Nanobody edits against a RelE/StbE family addiction module toxin

Target, a RelE/StbE family addiction module toxin: MFSKKYRLSYLPLFYEDLDEKVTYIAEKLKNPKAANDLLDKVESAIMERLPVAESFEPYHSVRERRYSYYRIYVDNYIIYYVVIDDDPNDLVMEVRRFLYNGQNRDNMV

Starting nanobody, numbered sequentially along the chain: DVQLQASGGGSVQAGGSLRLSCVASQNGHMYWGKGWYRQVPGSQRERVALIFVLVIHGAGSVEGRFTISRDNAKNSIYLQMNNLKPEDSAVYYCRALFEYGYWGQGTQVTVSS

Predicted complex (target, then binder):
């Protein structure tokens, strides 16, 4: 069975989202260990999803979108990504946002 | 792929200082977070300092002795290491967060008592 291969890409907003959460945990909550653990979990979750980026149910946003969004759950957070397949020889898993779970985040993705 | 090259290691006496440099081989995304890591042979790598694109964090500082900084014009980050101790001896690496890839050779820091 052949599997698709995806190139990994990240939006600047993903790094800004992650920075905000990591900073809050490390500095406001005084818990640098938990902040580092979160970073490790996020990286692991993205790497584990990469070979199977399209094997999960897409997230259906209320907004019109060119690409379907997908979600990865990490603790109380959600990583949002899309798969860009405009070129069948260059499939991209593009990681876009890192937001709190349980809030209405449709406006942010 | 962005390759990061660490340099500036060397031998110093305990209590001394070193400044490590890390230069990206390509003008990649200025938004990428970057970290310094170290590894003693036979141990797992550990992250000792972290800087994001928009905010400079002291997270991962070893007892406040290490300070990370950035020069966007040179696409470089730095690690200022003060009051070095023999247990800081390791190979030091820099790496962009969430990058697949080769760690490179790193730069050796050796602190003698």
């Amino acid at each position: 069975m052949f599997s698709k291969k995806y190139r990994l890409s990240y939006l600047p907003l993903f790094y800004e989202d992650l920075d905000e959460k990591v900073t809050y945990i490390a500095e406001k909550l005084k818990n640098p260990k938990a902040a580092n653990d979160l970073l490790d979990k996020v990286e692991s979750a993205i790497m584990e999803r990469l070979p199977v980026a399209e094997s999960f149910e897409p997230y259906h946003s209320v907004r019109e979108r060119r690409y379907s969004y997908y979600r990865i759950y990490v603790d109380n957070y959600i990583i949002y990504y899309v798969v860009i397949d405009d070129d069948p020889n260059d499939l991209v898993m593009e990681v876009r946002r890192f937001l709190y779970n349980g809030q209405n985040r449709d406006n942010m993705v | 792929d962005v390759q990061l090259q660490a340099s500036g290691g060397g031998s110093v006496q305990a209590g001394g200082s070193l400044r490590l440099s890390c230069v990206a081989s390509q003008n990649g995304h200025m938004y990428w977070g970057k970290g310094w890591y170290r590894q003693v042979p036979g141990s797992q790598r550990e992250r000792v300092a972290l800087i994001f694109v928009l905010v400079i964090h002291g997270a991962g500082s070893v007892e406040g002795r290490f300070t990370i900084s950035r020069d966007n014009a040179k696409n470089s980050i730095y690690l200022q290491m003060n009051n070095l101790k023999p247990e800081d001896s390791a190979v030091y690496y820099c790496r962009a967060l969430f990058e697949y890839g080769y760690w490179g050779q790193g730069t050796q820091v050796t602190v003698s008592s």

All structures and binding effects described here come from computation, not from experiment.

Mutant 1. Should the binder carry G33A in CDR1 and F98Y in CDR3, its predicted affinity falls below that of the parent, here the starting design. The edits add a methyl group and a hydroxyl, respectively. Neither design docks reliably, so contacts cannot explain the loss.

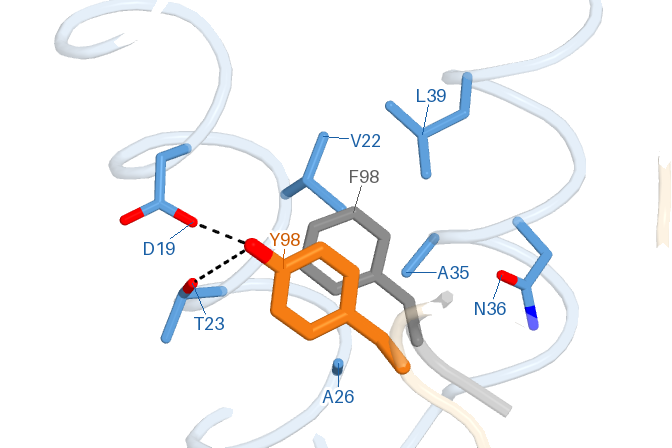
F98Y near target V22, T23 and L39, with the old binder overlaid on the new pose (in close-ups, old side chains are gray, new ones orange and target residues blue). Dashes in these pictures mark polar contacts in a single prediction; the text follows the consensus of the predictions, so the two can differ.

Mutant 2. With Y31F in CDR1 and F98G in CDR3, the binder is expected to bind less tightly. One edit removes a hydroxyl, while the other deletes an aromatic side chain and frees the backbone. The binding mode remains uncertain, and the two effects cannot be separated.

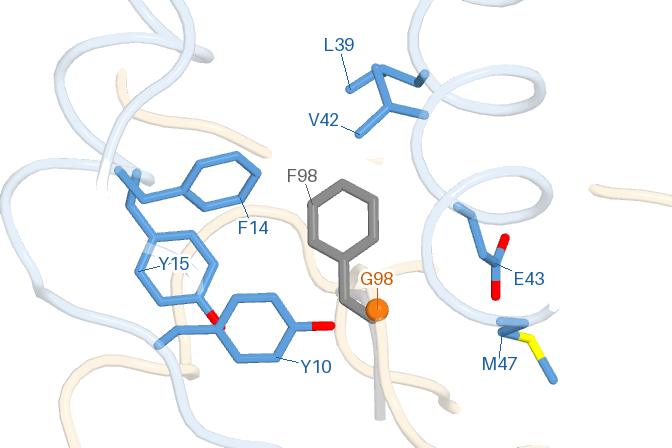
F98G with target Y10, Y15, L39, V42 and E43.

Mutant 3. Relative to the parent, W32Y in CDR1 together with F98G weakens the modelled association. Position 32 keeps an aromatic ring, though a smaller one. Again there is no dependable pose to interpret.

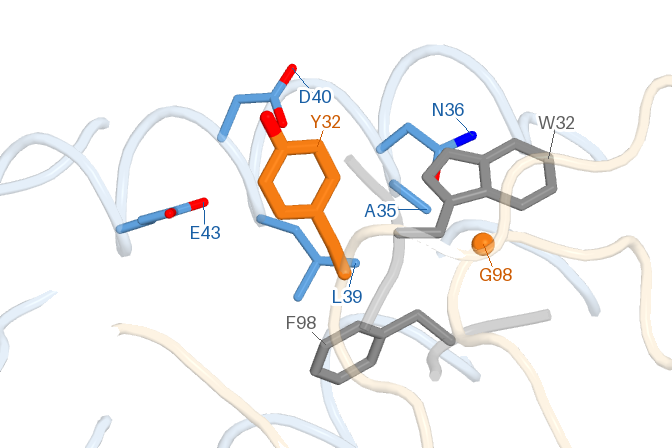
F98G and W32Y near target N36, L39 and E43, with the old binder overlaid on the new pose.

Mutant 4. In models of the complex, the variant with F52L in CDR2 and F98G binds less favorably than the parent. Its placement is also unresolved. F98G has now lost with three different partners, which suggests, without isolating the edit, that the phenylalanine is useful.

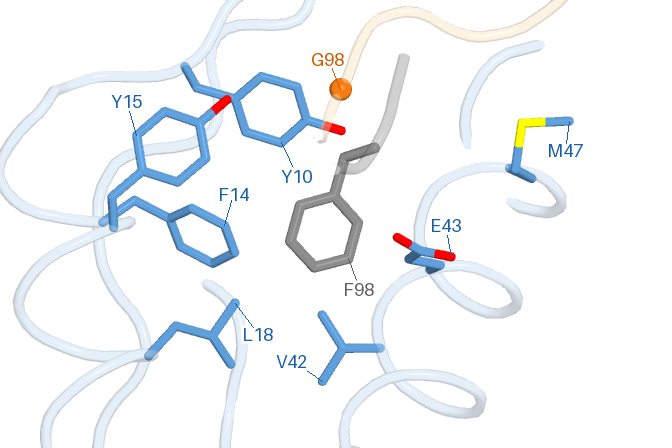
F98G with target Y10, Y15, L18 and V42.

Mutant 5. V53I in CDR2 is expected to leave the stability of the complex about unchanged. Lengthening this branched, nonpolar side chain by one carbon does not settle the docking. The starting design remains the parent.

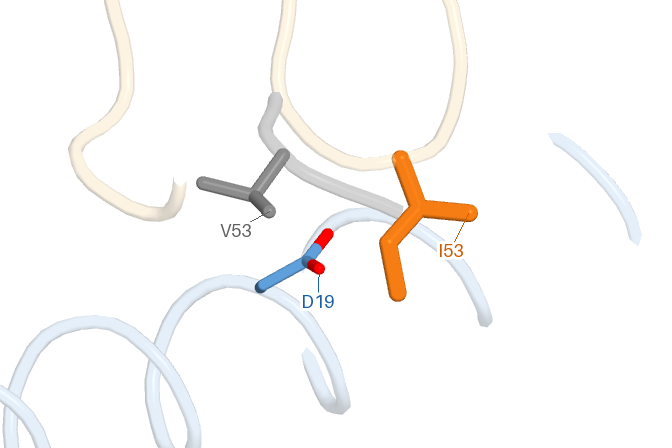
V53I beside target D19, with the old binder overlaid on the new pose.

Mutant 6. Should the binder carry W32Y and the CDR2 edit V55N, its predicted affinity rises. A credible pose now emerges, with binder Y32 resting against target P12 and Y15. Binder N55 hydrogen-bonds to D19 and T23 on a target helix, and its backbone also bonds to D19. An amide plausibly suits these polar residues better than valine does, although neither edit is tested alone. This mutant becomes the parent.

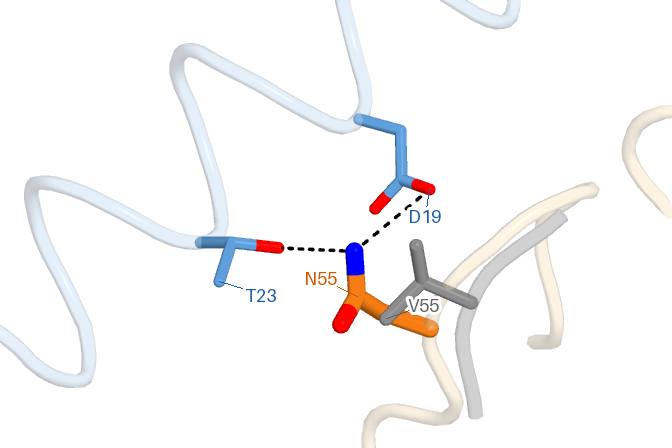
V55N with target D19 and T23.

Mutant 7. With L54Q in CDR2 and Y100R in CDR3, the binder is expected to bind about as tightly. Binder L54 makes a backbone hydrogen bond to target D19, whereas Q54 only grazes that residue. R100 lies against target M47 and L50 as the tyrosine does, perhaps because the aliphatic stem of arginine can stand in for the ring. Neither edit is kept.

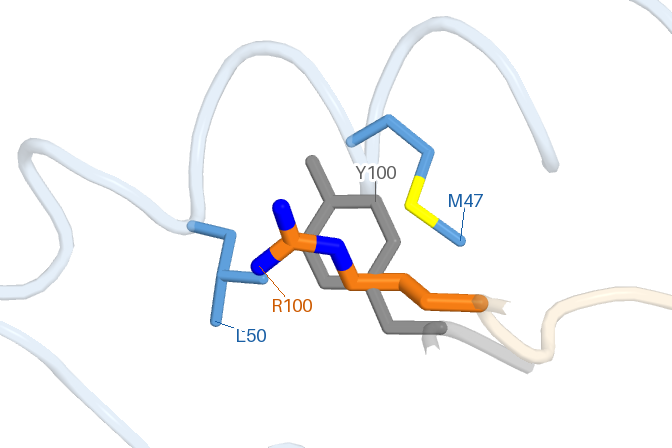
Y100R with target M47 and L50.

Mutant 8. Relative to the parent, V53I with Y100T hardly alters the computed association. Binder V53 just reaches target E16 and D19, while I53 leans on E16 but offers the acid no hydrogen bond. The shorter T100 retains target M47 and gives up L50. A large side chain seems unnecessary at position 100, and the parent is unchanged.

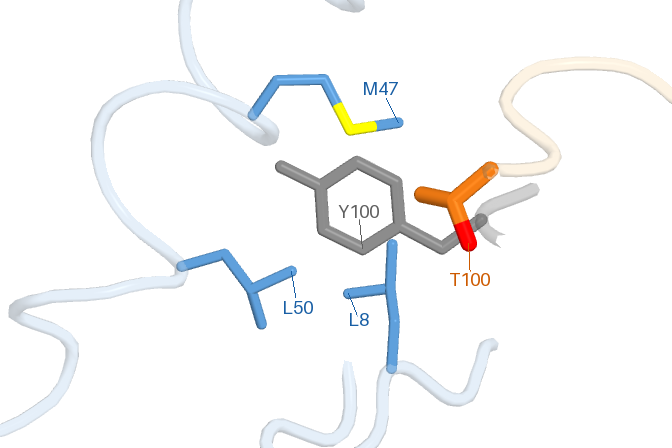
Y100T with target L8, M47 and L50.

Mutant 9. In models of the complex, the V53N/Y100V variant binds more favorably than the parent. Binder N53 turns a marginal contact into packing and a hydrogen bond with target D19, and V100 keeps M47 but not L50. Binder L97 and the F98 backbone newly engage target E43. Meanwhile, binder Y32 leaves target P12, and the backbones of L54 and N55 release D19. Since the similarly sized T100 brings no gain in mutant 8, the new amide is the likelier contributor, but this is an inference. Both edits are carried forward.

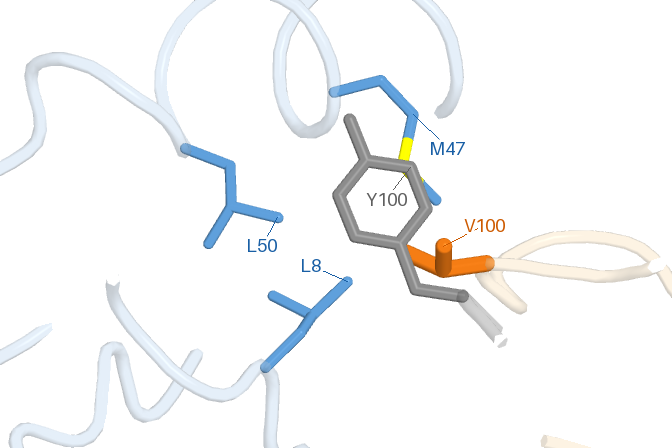
Y100V with target L8, M47 and L50.

Mutant 10. F52N with F98I is expected to weaken the complex greatly. In the parent, binder F52 covers target V22 and L39. Binder F98 sits among target Y10, L18, L39, V42, E43 and I46, with backbone hydrogen bonds to Y10 and E43. Replacing both rings leaves no reliable pose, probably because this largely hydrophobic surface is no longer well filled.

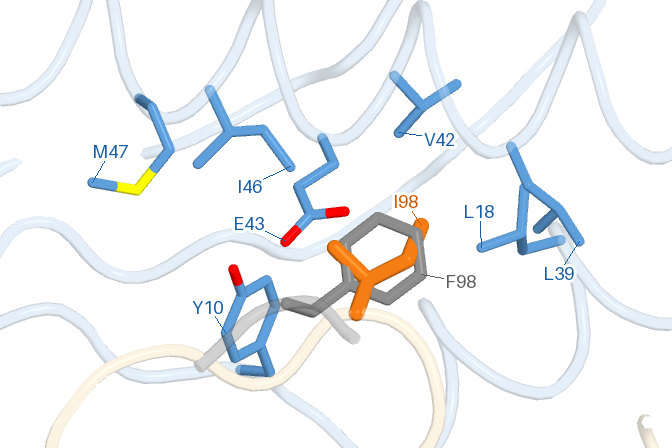
F98I with target Y10, L18, L39, V42, E43 and I46.

Mutant 11. Should the binder carry L97F in CDR3, its predicted affinity falls. The leucine lies against target E43, whereas the phenylalanine contacts L39 instead. A more hydrophobic partner is therefore no guarantee of improvement, and the rigid ring may simply fit less well beside binder F98.

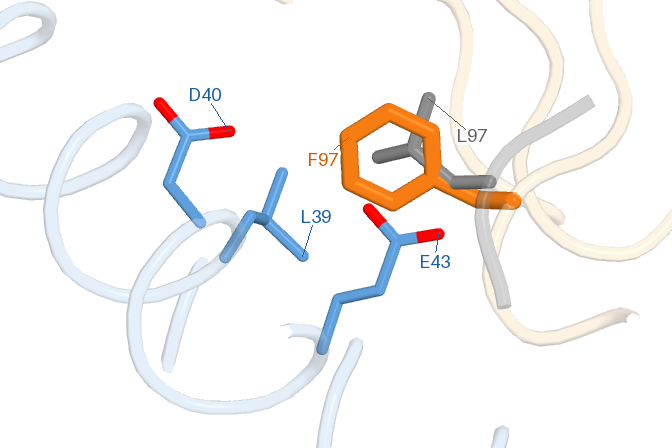
L97F with target L39, D40 and E43.

Mutant 12. With F98R, the binder is expected to bind far less tightly. This single edit is enough to make the docking unreliable. Although target E43 is nearby, the ring it replaces is surrounded mostly by nonpolar residues such as target L18, V42 and I46. Losing that packing and burying a charge would both be costly.

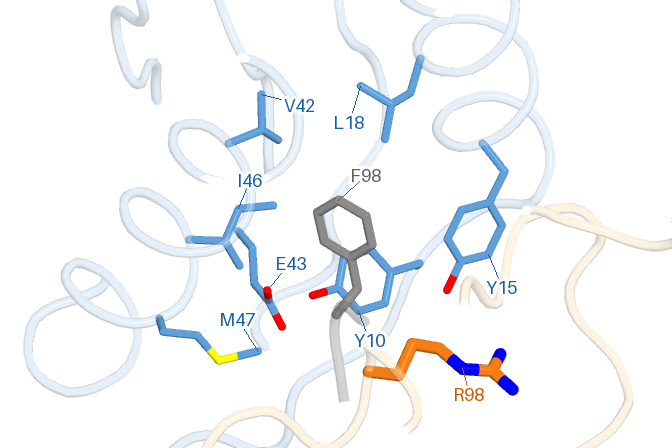
F98R near target Y10, L18, V42, E43 and I46, with the variant overlaid on the earlier design's pose.

Mutant 13. Relative to the parent, L50T with F52Y, both in CDR2, weakens the modelled association. Binder L50 brushes target N36 and L39, and T50 brushes only N36. Y52 preserves the packing on target V22 and L39. Such small contact changes do not clearly explain the loss, though the added hydroxyl may be unwelcome on a nonpolar patch.

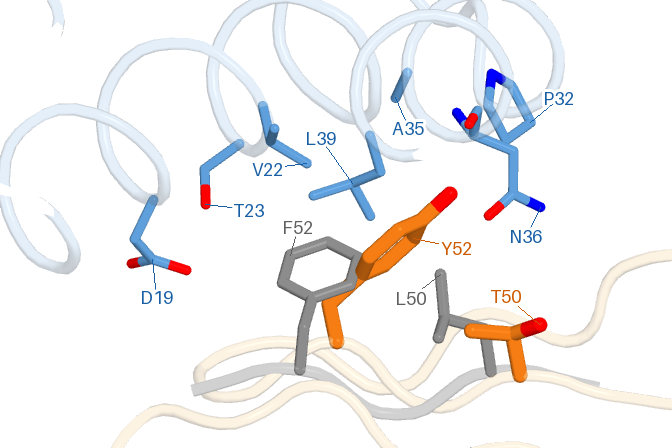
F52Y and L50T with target V22, N36 and L39.

Mutant 14. In models of the complex, the CDR2 variant H57F binds far more favorably than the parent. The histidine touches and hydrogen-bonds to target T23. The phenylalanine instead settles among target V22, P32, A35, N36 and L39, while binder F98 loses its contact with L39. Covering this mostly nonpolar helical surface appears to be worth much more than the forfeited hydrogen bond. H57F, which is tested alone, enters the parent.

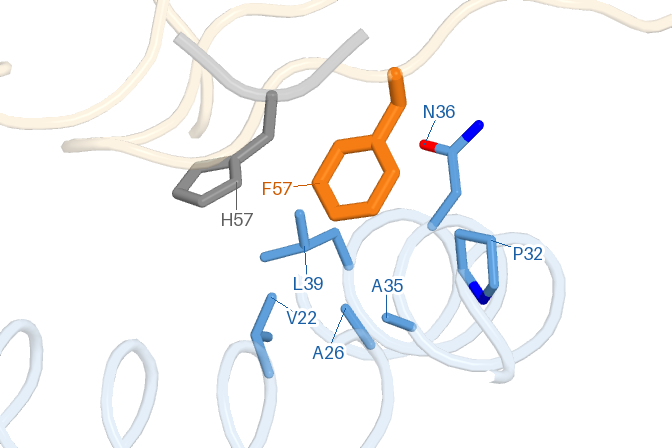
H57F with target V22, P32, A35, N36 and L39, the old binder overlaid on the new pose.

Mutant 15. G33I with F52L is expected to weaken the complex greatly. Binder G33 has no steady contact, and I33 only skims target Y15, L18 and L39. Binder F52 now spans target L18, D19, V22 and L39, of which L52 keeps just V22. Binder F57 shifts toward target A26 and away from P32, N36 and L39. The binder gains an R95 salt bridge to target E43 and an F98 contact with target F14, but these apparently cannot offset the disturbed packing.

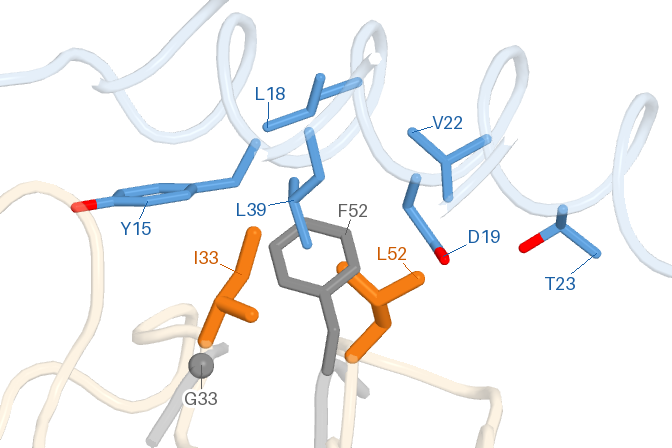
F52L and G33I with target Y15, L18, D19, V22 and L39.

Mutant 16. Should the binder carry G33I and N53I, its predicted affinity falls sharply. Binder I33 packs against target Y15, but I53 cannot reproduce the asparagine's hydrogen bond to D19 and only brushes Y15. Binder F57 also loses target A35, and V100 loses target L8. Both the missing bond and added bulk at position 33 may contribute.

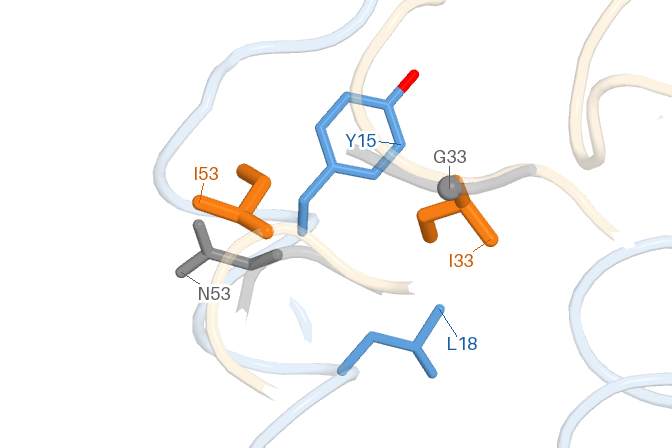
N53I and G33I near target Y15 and L18, with the old binder overlaid on the new pose.

Mutant 17. With F57W, the binder is expected to bind less tightly. The tryptophan touches the same target residues as the phenylalanine and adds a hydrogen bond to the backbone of target P32. The contacts thus do not account for the decline, although the larger ring may fit less comfortably.

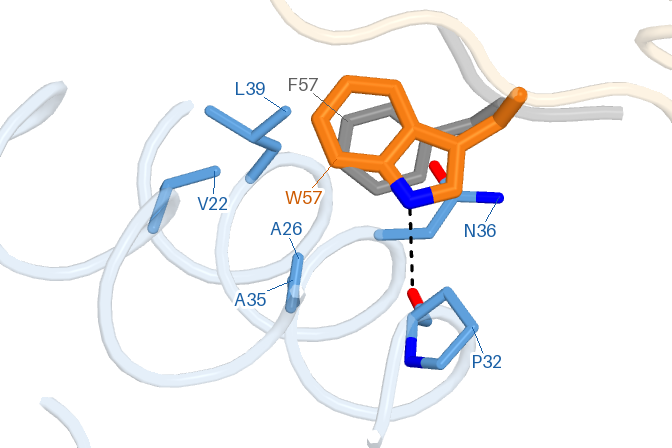
F57W with target V22, P32, A35, N36 and L39.

Mutant 18. Relative to the parent, F52L with the CDR3 edit E99K greatly weakens the computed association. Binder L52 retains target L39 but loses L18, D19 and V22. Binder N53 loses its hydrogen bond to D19, while F57 gains target A26. Position 99 stays peripheral with either charge, grazing target E43 and M47, plus Y15 as lysine. The missing ring is the more plausible cause, though it is not isolated.

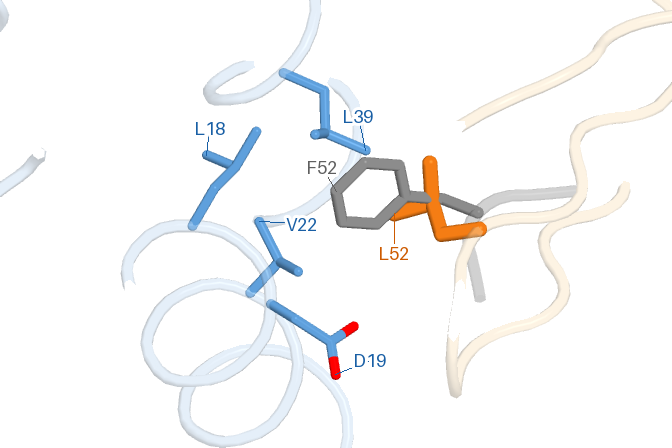
F52L with target L18, D19, V22 and L39.

Mutant 19. In models of the complex, the L50R/F52H variant binds less favorably than the parent. Unlike the marginal L50, binder R50 hydrogen-bonds to target N36 and forms a salt bridge with D40. Yet binder R47 already serves these residues, and it loses a bond to N36. H52 gives up target L18 and bonds to D19, as does binder Y32, which also reaches L18. Binder N53 loses its packing on D19, and N55 its bond to T23. The new polar contacts seem largely to displace existing ones.

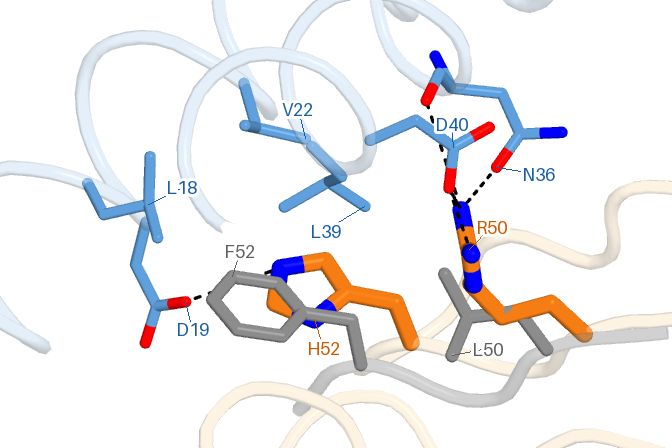
F52H and L50R with target L18, D19, V22, N36, L39 and D40.

The best design overall is mutant 14, carrying W32Y, V53N, V55N, H57F and Y100V. It is predicted to bind far better than the starting design, with moderate confidence in the modelled interface.

Final sequence: DVQLQASGGGSVQAGGSLRLSCVASQNGHMYYGKGWYRQVPGSQRERVALIFNLNIFGAGSVEGRFTISRDNAKNSIYLQMNNLKPEDSAVYYCRALFEVGYWGQGTQVTVSS

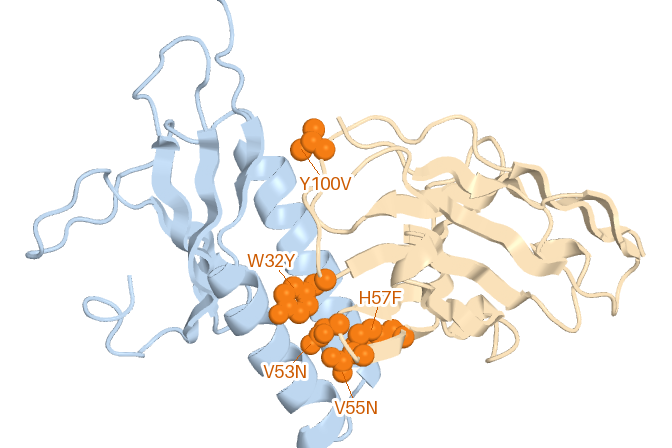
The final complex, with the target pale blue, the binder pale orange and side chains that differ from the start as orange spheres.

The predictions favor a binder that covers the target's nonpolar, mostly helical face with three phenylalanines. Binder F57 lies over target V22, P32, A35, N36 and L39, and F52 over L18, D19, V22 and L39. F98 sits among target Y10, Y15, L18, V42, E43 and I46, its backbone bonding to Y10 and E43. The evidence is direct for positions 57 and 98, but comes only from paired edits for 52.

Around these rings, the models favor small amides at binder positions 53 and 55 for target D19 and T23, and retain framework R47 for target N36 and D40. Binder Y32 covers target Y15, and L97 covers L39 and E43. Position 100, beside target L8 and M47, appears tolerant, with valine sufficient.

The predictions disfavor a charge at binder position 98, larger side chains than F57 or L97 and, less certainly, replacing F52 or G33. An extra hydrogen bond or salt bridge does not by itself improve predicted binding, particularly when it disturbs aromatic packing or duplicates an existing contact.